# Side-chain replacements in a nanobody against a Streptomyces condensation domain-containing protein

Our target was a condensation domain-containing protein from Streptomyces, possibly a single domain of it: MFGGLGALPRPGDFGEPDVRYLPLPLGDAVRIRENMAGERKWRFGARPVIRALTYGVRPPDTDGLLTMHVSWTEPVVDEPLEQIVDRIAATLSL

Our starting binder was this nanobody, numbered sequentially along the chain: QVQLQESGGGLVQAGGSLRLSCAVSGSISSILTVDWYRQAPGKQRELVASLFLAGSTRYADSVKGRFTITRDNAKNTVYLQMNSLKPEDTAVYYCHARDLLPILRGEPADYWGQGTQVTVSS

Modelled complex:
């Protein structure tokens, strides 16, 4: 039995994705916040948590979806990075 | 329109493995979720695994550690790798997808495959 004892998360234990629908200046949009397991760096090490934020926006009168996807691994930057991405999404226009 | 086609079901002995495939017509990159459900005779359909847009996954407790959902965007295909199969896993397995574009248009966005039978013998 390798690895630590106790409370290591199992695969899929990162909570449900946070999916929010909202209007943006560019169009109706979805904001999706996800966490997922990354690849192990070492044979017995914990898998890093990959953090991701995706915006999908449908501009009116289009058949397409514009996406903006950002991912990171450092939890200390969650809040400031999400705020930056949120501001970019809120200021996109045609 | 999204169309889903499952394959890879069959008969396997307990302890064995199968890989199910769900081929998706159209672009899989706009699909909010792809899920596997299963329905055993006389039981309600239950969620088995979900794969979300950026790649996060969720699993039913009964399959955690044994099943893995993955995708191959180049082939527009989602897979369910099923290991350490038990007789209790016997069911018809359905692929389900939710497409983000119809959601944002306020249109019906849920799509189902026809199902593939998995039978696990003791």
């Amino acid at each position: 039995m390798f690895g630590g004892l106790g409370a290591l998360p199992r695969p899929g234990d990162f909570g449900e994705p946070d999916v929010r629908y909202l209007p943006l200046p560019l169009g109706d949009a979805v904001r999706i916040r996800e966490n997922m397991a990354g690849e192990r760096k070492w044979r017995f090490g914990a898998r890093p948590v990959i953090r991701a934020l995706t915006y999908g926006v449908r501009p009116p009168d289009t058949d397409g979806l514009l996406t903006m996807h950002v991912s990171w691994t450092e939890p200390v930057v969650d809040e400031p990075l999400e705020q930056i991405v949120d501001r970019i999404a809120a200021t996109l226009s045609l | 329109q999204v169309q889903l086609q499952e394959s890879g079901g069959g008969l396997v002995q307990a302890g064995g493995s199968l890989r199910l495939s769900c081929a998706v017509s159209g672009s899989i990159s706009s699909i909010l979720t792809v899920d596997w459900y299963r329905q055993a005779p006389g039981k309600q359909r239950e969620l088995v695994a979900s794969l979300f847009l950026a790649g996060s996954t969720r699993y039913a407790d009964s399959v955690k550690g044994r099943f893995t959902i993955t995708r191959d965007n180049a082939k527009n295909t989602v897979y369910l790798q099923m290991n350490s199969l038990k007789p209790e896993d016997t069911a018809v397995y359905y692929c389900h997808a939710r497409d983000l574009l119809p959601i944002l248009r306020g249109e019906p966005a849920d799509y189902w495959g026809q199902g593939t039978q998995v039978t696990v013998s003791s």

Every structure and binding outcome here came from computation rather than experiment.

## L100Y

Benchmarked against the starting design, the L100Y mutant ranked higher for predicted binding. Leu100, in CDR3, had touched the target's Val30 and Leu65. Tyrosine kept both and also reached Ile32 and Gly56, so its broad ring probably covered this nonpolar patch more fully.

Elsewhere, the binder's Leu32 met target Val19, and its Gly55 gained a backbone hydrogen bond to target Glu34, while its Arg58 let go of target Gly15 and its Leu101 left target Leu65. This mutant became the template, the design on which we built next.

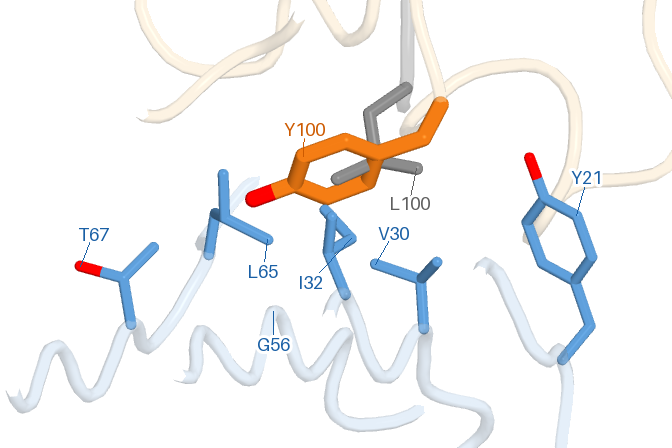
L100Y is shown with the old side chain in gray, the new one in orange and target residues, including Val30, Ile32, Gly56 and Leu65, in blue. These views use one predicted model apiece and draw its polar contacts as dashes; the text follows the consensus of the predictions, so the two can differ.

## L53I

Computationally, the binder carrying L53I bound comparably to the template. In CDR2, Leu53 had rested against the target's Thr54, whereas isoleucine leaned on Ile32. The two side chains are equally large and differ in branching, so one nonpolar contact apparently stood in for another. We kept the template.

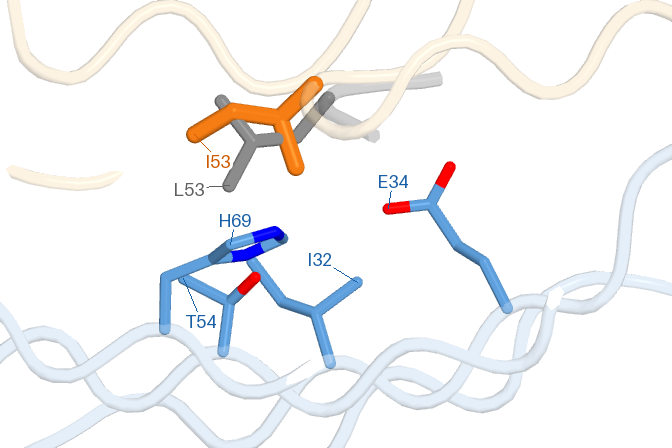
L53I is shown with target Ile32, Glu34, Thr54 and His69.

## P102G

P102G was predicted to weaken binding severely, leaving no reliable placement on the target. Pro102, in CDR3, had made no lasting contact, so the contacts did not explain this. Glycine allows a backbone much more freedom than proline, but we could not tell whether that mattered. The template stayed.

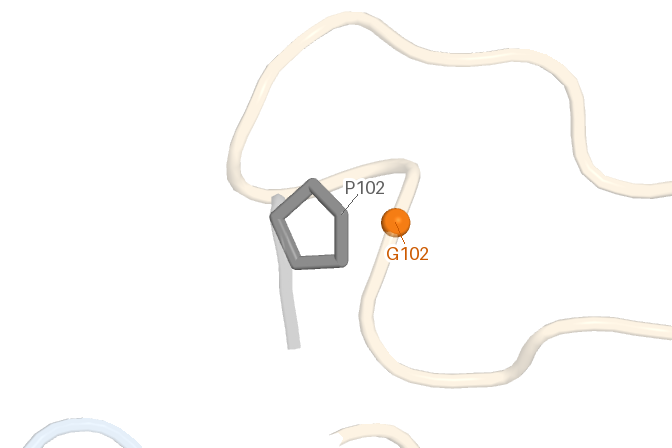
P102G is shown with no target residue near enough to draw.

## S30Q/R58G/Y100E

Predicted binding under S30Q/R58G/Y100E was greatly impaired, and the complex became uncertain. In the template, Ser30 of CDR1 only grazed the target's Leu65, while Arg58 of CDR2 formed a salt bridge with target Glu16. Glycine could not supply that bridge, and glutamate brought a charge to the nonpolar patch under Tyr100. Either could have been costly, but we could not separate the replacements, and kept none.

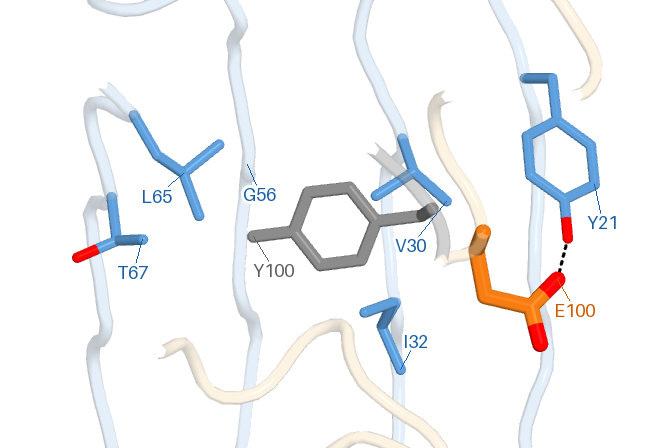
Y100E is shown with target Tyr21, Val30, Ile32, Gly56 and Leu65.

## A54S/R58K/Y100L

For the A54S/R58K/Y100L mutant, modelled binding deteriorated sharply, with no dependable arrangement of the partners. The binder's Ala54 had lain against target Glu34 and hydrogen-bonded to it through the backbone, which serine could in principle also do. Lysine kept the charge facing target Glu16 but lacked arginine's forked tip, and leucine gave up the ring at position 100. Several modest losses may have added up, and we set the mutant aside.

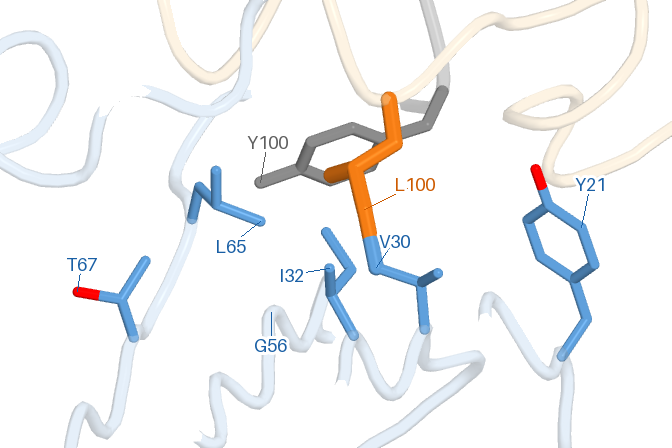
Y100L is shown with target Val30, Ile32, Gly56 and Leu65.

## S29M/Y59V/Y100R

In the S29M/Y59V/Y100R mutant, predicted recognition of the target was far poorer than in the template, and no convincing complex emerged. The binder's Ser29 and Tyr59 had only brushed target Leu65 and Pro11, respectively. Arginine in place of Tyr100 was the more obvious suspect, since a charge is expensive to bury against valine, isoleucine and leucine, but it was not tested alone. The template remained.

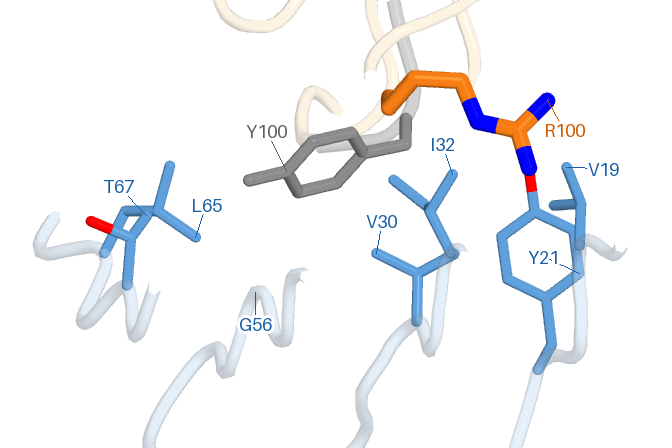
Y100R, laid onto the template's pose, is shown with target Val19, Tyr21, Val30, Ile32 and Leu65.

## P108E

Benchmarked against the template, the P108E mutant ranked about equally for predicted binding. Neither proline nor glutamate at this CDR3 position held a steady contact with the target. The new charge presumably stayed in solvent, at little cost or gain, and the template was unchanged.

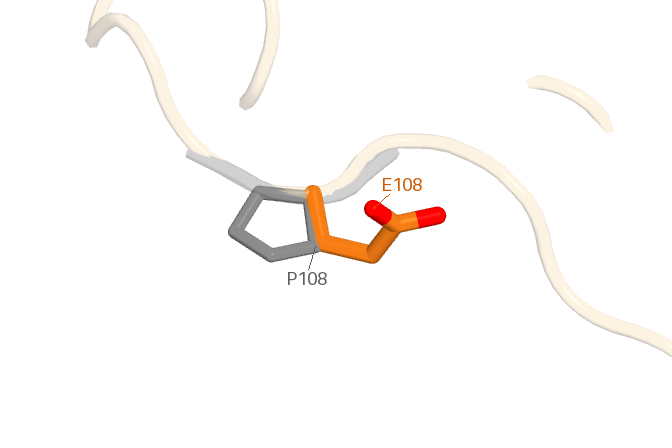
P108E is shown with no target residue within drawing range.

## F52R

Computationally, the binder carrying F52R bound much less favorably than the template, and its position was unresolved. Phe52, in CDR2, had sat against Pro17 in a target loop. Aromatic faces pair well with proline rings, and a flexible, charged arginine was probably a poor substitute, even with target Glu16 and Glu34 nearby. We retained phenylalanine.

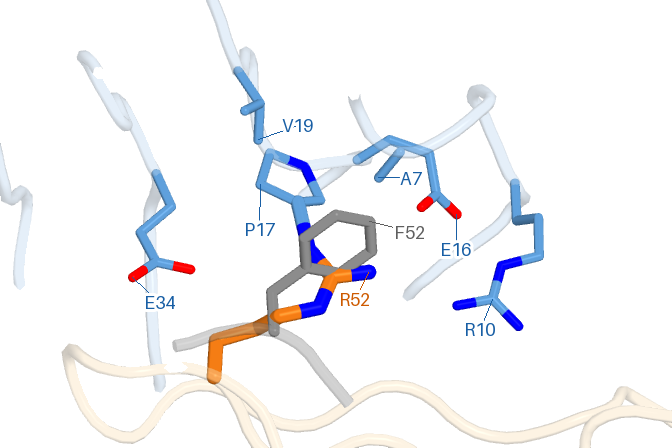
F52R is shown with target Arg10, Glu16, Pro17, Val19 and Glu34.

## Y59D/Y100D/L101I

Y59D/Y100D/L101I was predicted to weaken binding drastically, with no trustworthy binding mode. The binder's Tyr59 had been marginal to the interface, but Tyr100 had covered the nonpolar patch and Leu101 had leaned on the target's Arg58. A short, charged aspartate seemed ill suited to that patch, although the other replacements may have contributed. We carried none forward.

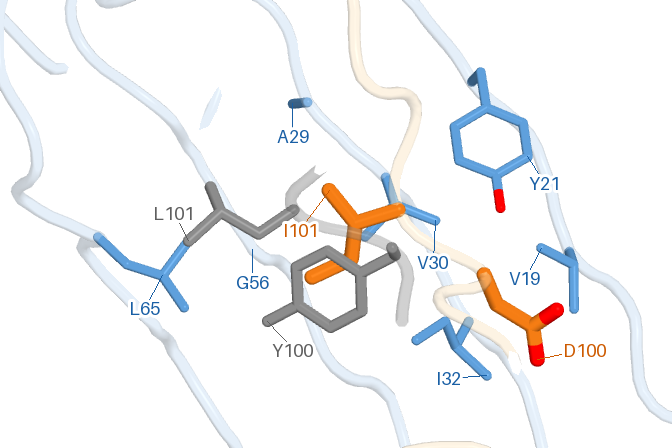
L101I and Y100D, laid onto the template's pose, are shown with target Tyr21, Val30, Ile32 and Leu65.

## R58K/L101I/I103M

Modelled binding under R58K/L101I/I103M was heavily impaired, and the nanobody could not be placed with confidence. Each replacement was conservative, yet each altered a contact: binder Arg58 with target Glu16, binder Leu101 with target Arg58, and binder Ile103 with target Tyr21. Tyr100 was intact, so shape may have mattered at these other sites too, though we could not say at which. The template stood.

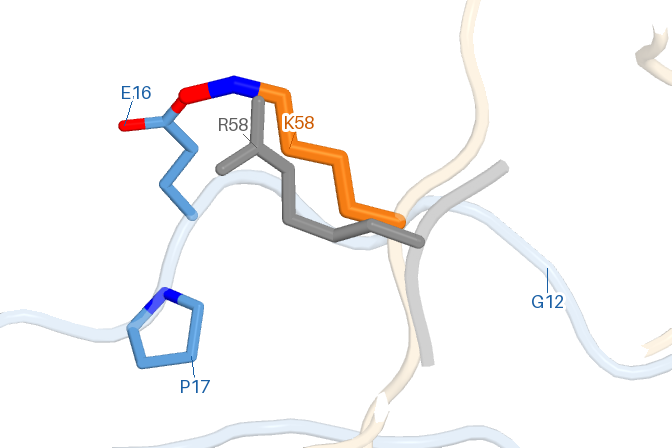
R58K is shown with target Gly12, Glu16 and Pro17.

## S30D/L53F/Y100F

For the S30D/L53F/Y100F mutant, predicted binding fell steeply, and the docking was unreliable. Aspartate added a charge near target Leu65, phenylalanine added bulk where Leu53 had met target Thr54, and position 100 kept its ring but lost its hydroxyl. With everything changed together, this did not show that the hydroxyl was needed. We stayed with the template.

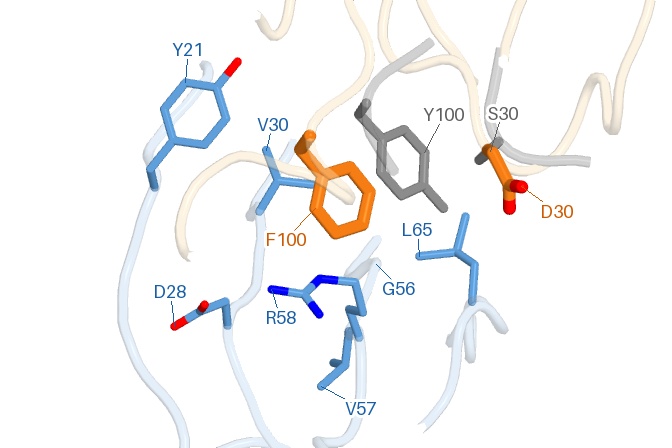
Y100F and S30D are shown with target Tyr21, Val30, Gly56, Arg58 and Leu65.

## S56D

In the S56D mutant, computed recognition of the target was much poorer than in the template, with no well-defined complex. Ser56, in CDR2, had hydrogen-bonded to the target's Glu34 through both backbone and side chain. Aspartate removed the hydroxyl donor and set one negative charge beside another, a likely source of repulsion. We kept serine.

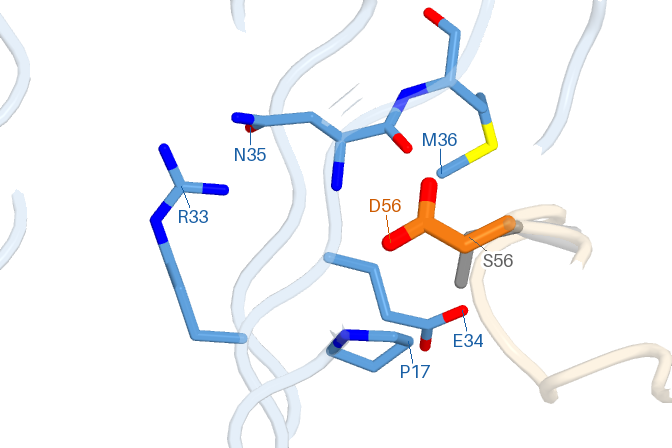
S56D, laid onto the template's pose, is shown with target Arg33, Glu34, Asn35 and Met36.

## L53G/A54S/Y100L

Benchmarked against the template, the L53G/A54S/Y100L mutant ranked far lower for predicted binding and lacked a credible orientation. Glycine removed the side chain that had touched target Thr54, serine added polarity beside target Glu34, and leucine shrank position 100. Reduced nonpolar coverage was a plausible cause, though no replacement was isolated. None was adopted.

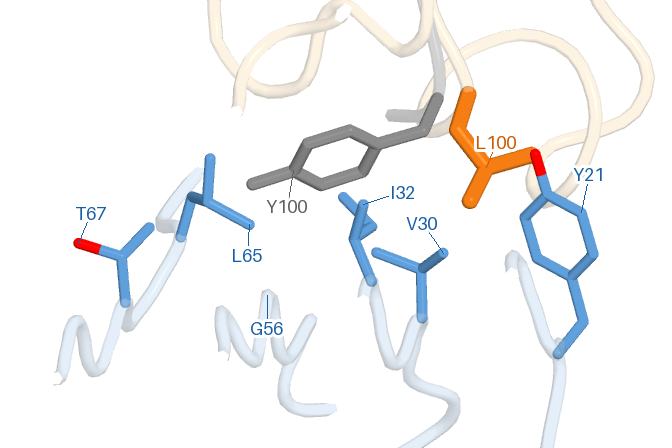
Y100L, laid onto the template's pose, is shown with target Val30, Ile32, Gly56 and Leu65.

## F52V

Computationally, the binder carrying F52V bound far less well than the template and found no clear seat on the target. Valine was nonpolar, but probably too short to cover target Pro17 as Phe52 had. Together with the arginine mutant, this suggested that the site wanted a broad, flat ring. Phe52 stayed.

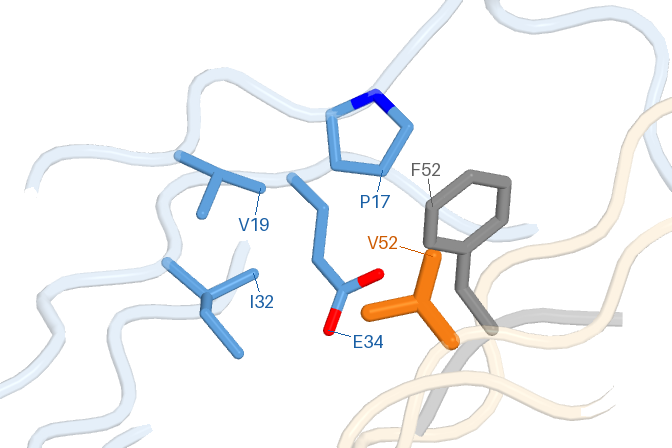
F52V is shown with target Pro17, Val19, Ile32 and Glu34.

## L53Y/S56Y/L104M

L53Y/S56Y/L104M was predicted to weaken binding markedly, leaving the interface in doubt. Large rings replaced the binder's Leu53, next to target Thr54, and Ser56, next to target Glu34, and may have crowded CDR2. Methionine also reshaped position 104, where leucine had nestled among the target's Tyr21, Asp28, Ala29 and Arg58. We could not apportion the loss and retained the template.

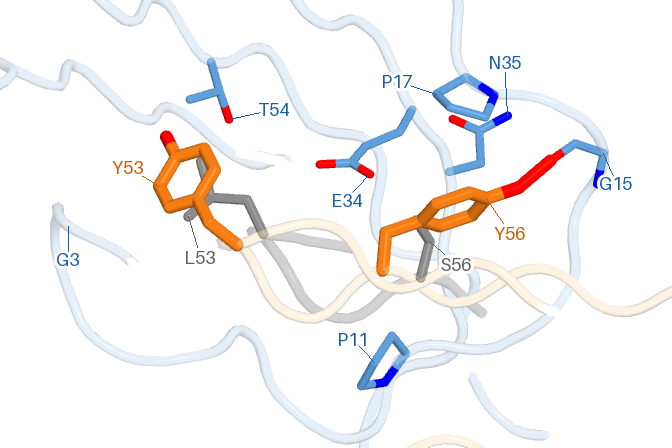
S56Y and L53Y are shown with target Pro17, Glu34, Asn35 and Thr54.

## S30V

Predicted binding under S30V was severely impaired, with no secure fit to the target. Ser30 had made only a glancing contact with target Leu65, so the contacts offered little explanation. A branched, nonpolar side chain might have disturbed the shape of CDR1, but that was conjecture. We left serine in place.

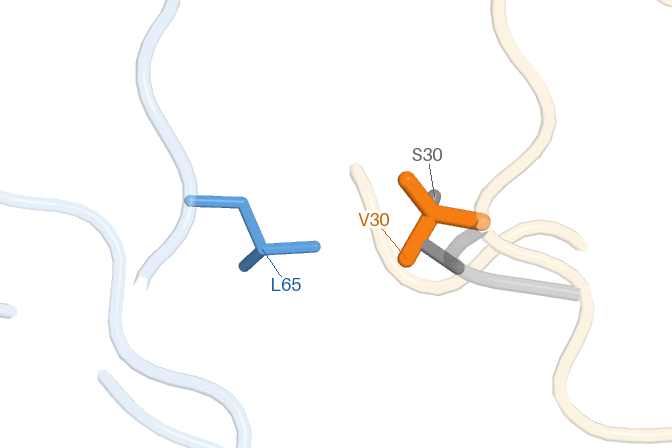
S30V, laid onto the template's pose, is shown with target Leu65.

## S30T/S56T/Y100L

For the S30T/S56T/Y100L mutant, modelled binding deteriorated greatly, and the pose was ambiguous. Each threonine kept a hydroxyl but added a methyl branch, near target Leu65 at position 30 and beside target Glu34 at position 56. Those branches may have fitted badly, on top of losing the Tyr100 ring, but the effects were entangled. The template was kept.

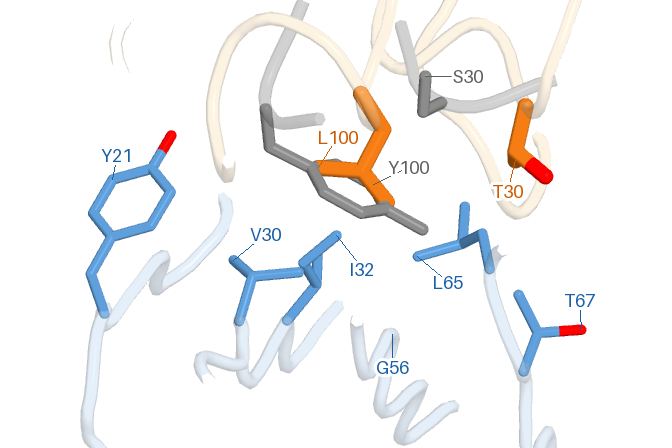
Y100L and S30T are shown with target Tyr21, Val30, Ile32 and Leu65.

## L53I/P102G/P108E

In the L53I/P102G/P108E mutant, predicted recognition of the target was improved over the template. Ile53 again traded target Thr54 for Ile32, and neither Gly102 nor Glu108 made a steady contact. Elsewhere in CDR3, Tyr100 reached target Tyr21, and Arg105 gained a hydrogen bond to the backbone of target Asp63.

Individually, L53I and P108E had been about neutral in the predictions and P102G very damaging, so the gain belonged to the combination. Perhaps CDR3 settled differently without both prolines while Ile53 adjusted the neighboring fit. We carried all three forward.

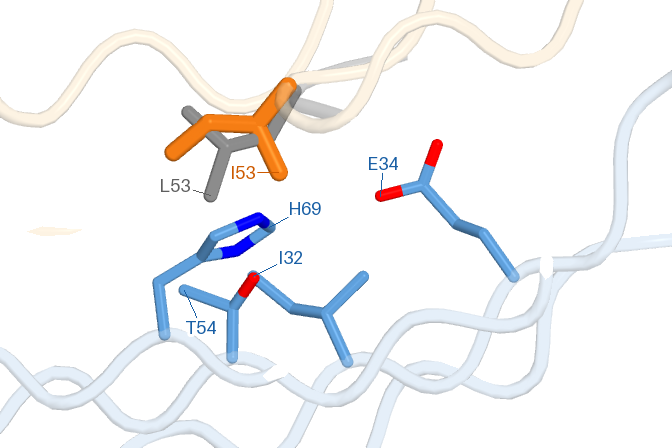
L53I is shown with target Ile32, Glu34, Thr54 and His69.

## The resulting design and what the target asked for

The best design combined L53I/L100Y/P102G/P108E, had a confidently modelled interface and was predicted to bind far better than the start: QVQLQESGGGLVQAGGSLRLSCAVSGSISSILTVDWYRQAPGKQRELVASLFIAGSTRYADSVKGRFTITRDNAKNTVYLQMNSLKPEDTAVYYCHARDYLGILRGEEADYWGQGTQVTVSS

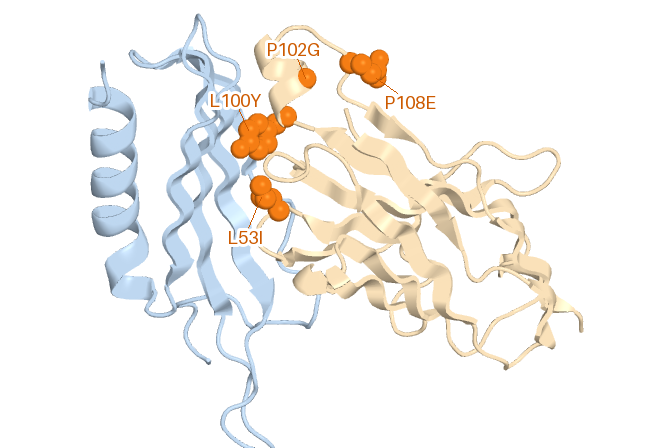
The final complex is shown with the target in pale blue, the binder in pale orange and side chains that differ from the start as orange spheres.

The predictions favored broad nonpolar coverage of the target's strands. Tyrosine at binder position 100, the only replacement that helped alone, finally lay against target Tyr21, Val30, Gly56 and Leu65. Aliphatic side chains surrounded it: the binder's Leu32 and Ile53 met target Ile32, its Ile103 and Leu104 met target Tyr21, and its Leu101 and Leu104 met target Arg58.

Around CDR2, they favored an aromatic ring at position 52 against target Pro17, and small residues at 54 and 56 hydrogen-bonding to target Glu34. The binder's Arg58 paired with target Glu16, while in CDR3 its Arg105 bonded to the backbone of target Asp63 despite the like charge of target Arg58 nearby.

The predictions argued most directly against arginine or valine at binder position 52, aspartate at 56 and valine at 30. Charges at 100 and changes at 58 also fared badly, though only alongside other replacements. Finally, glycine at 102 was favored only together with Ile53 and Glu108, so even positions away from the target were best judged in combination.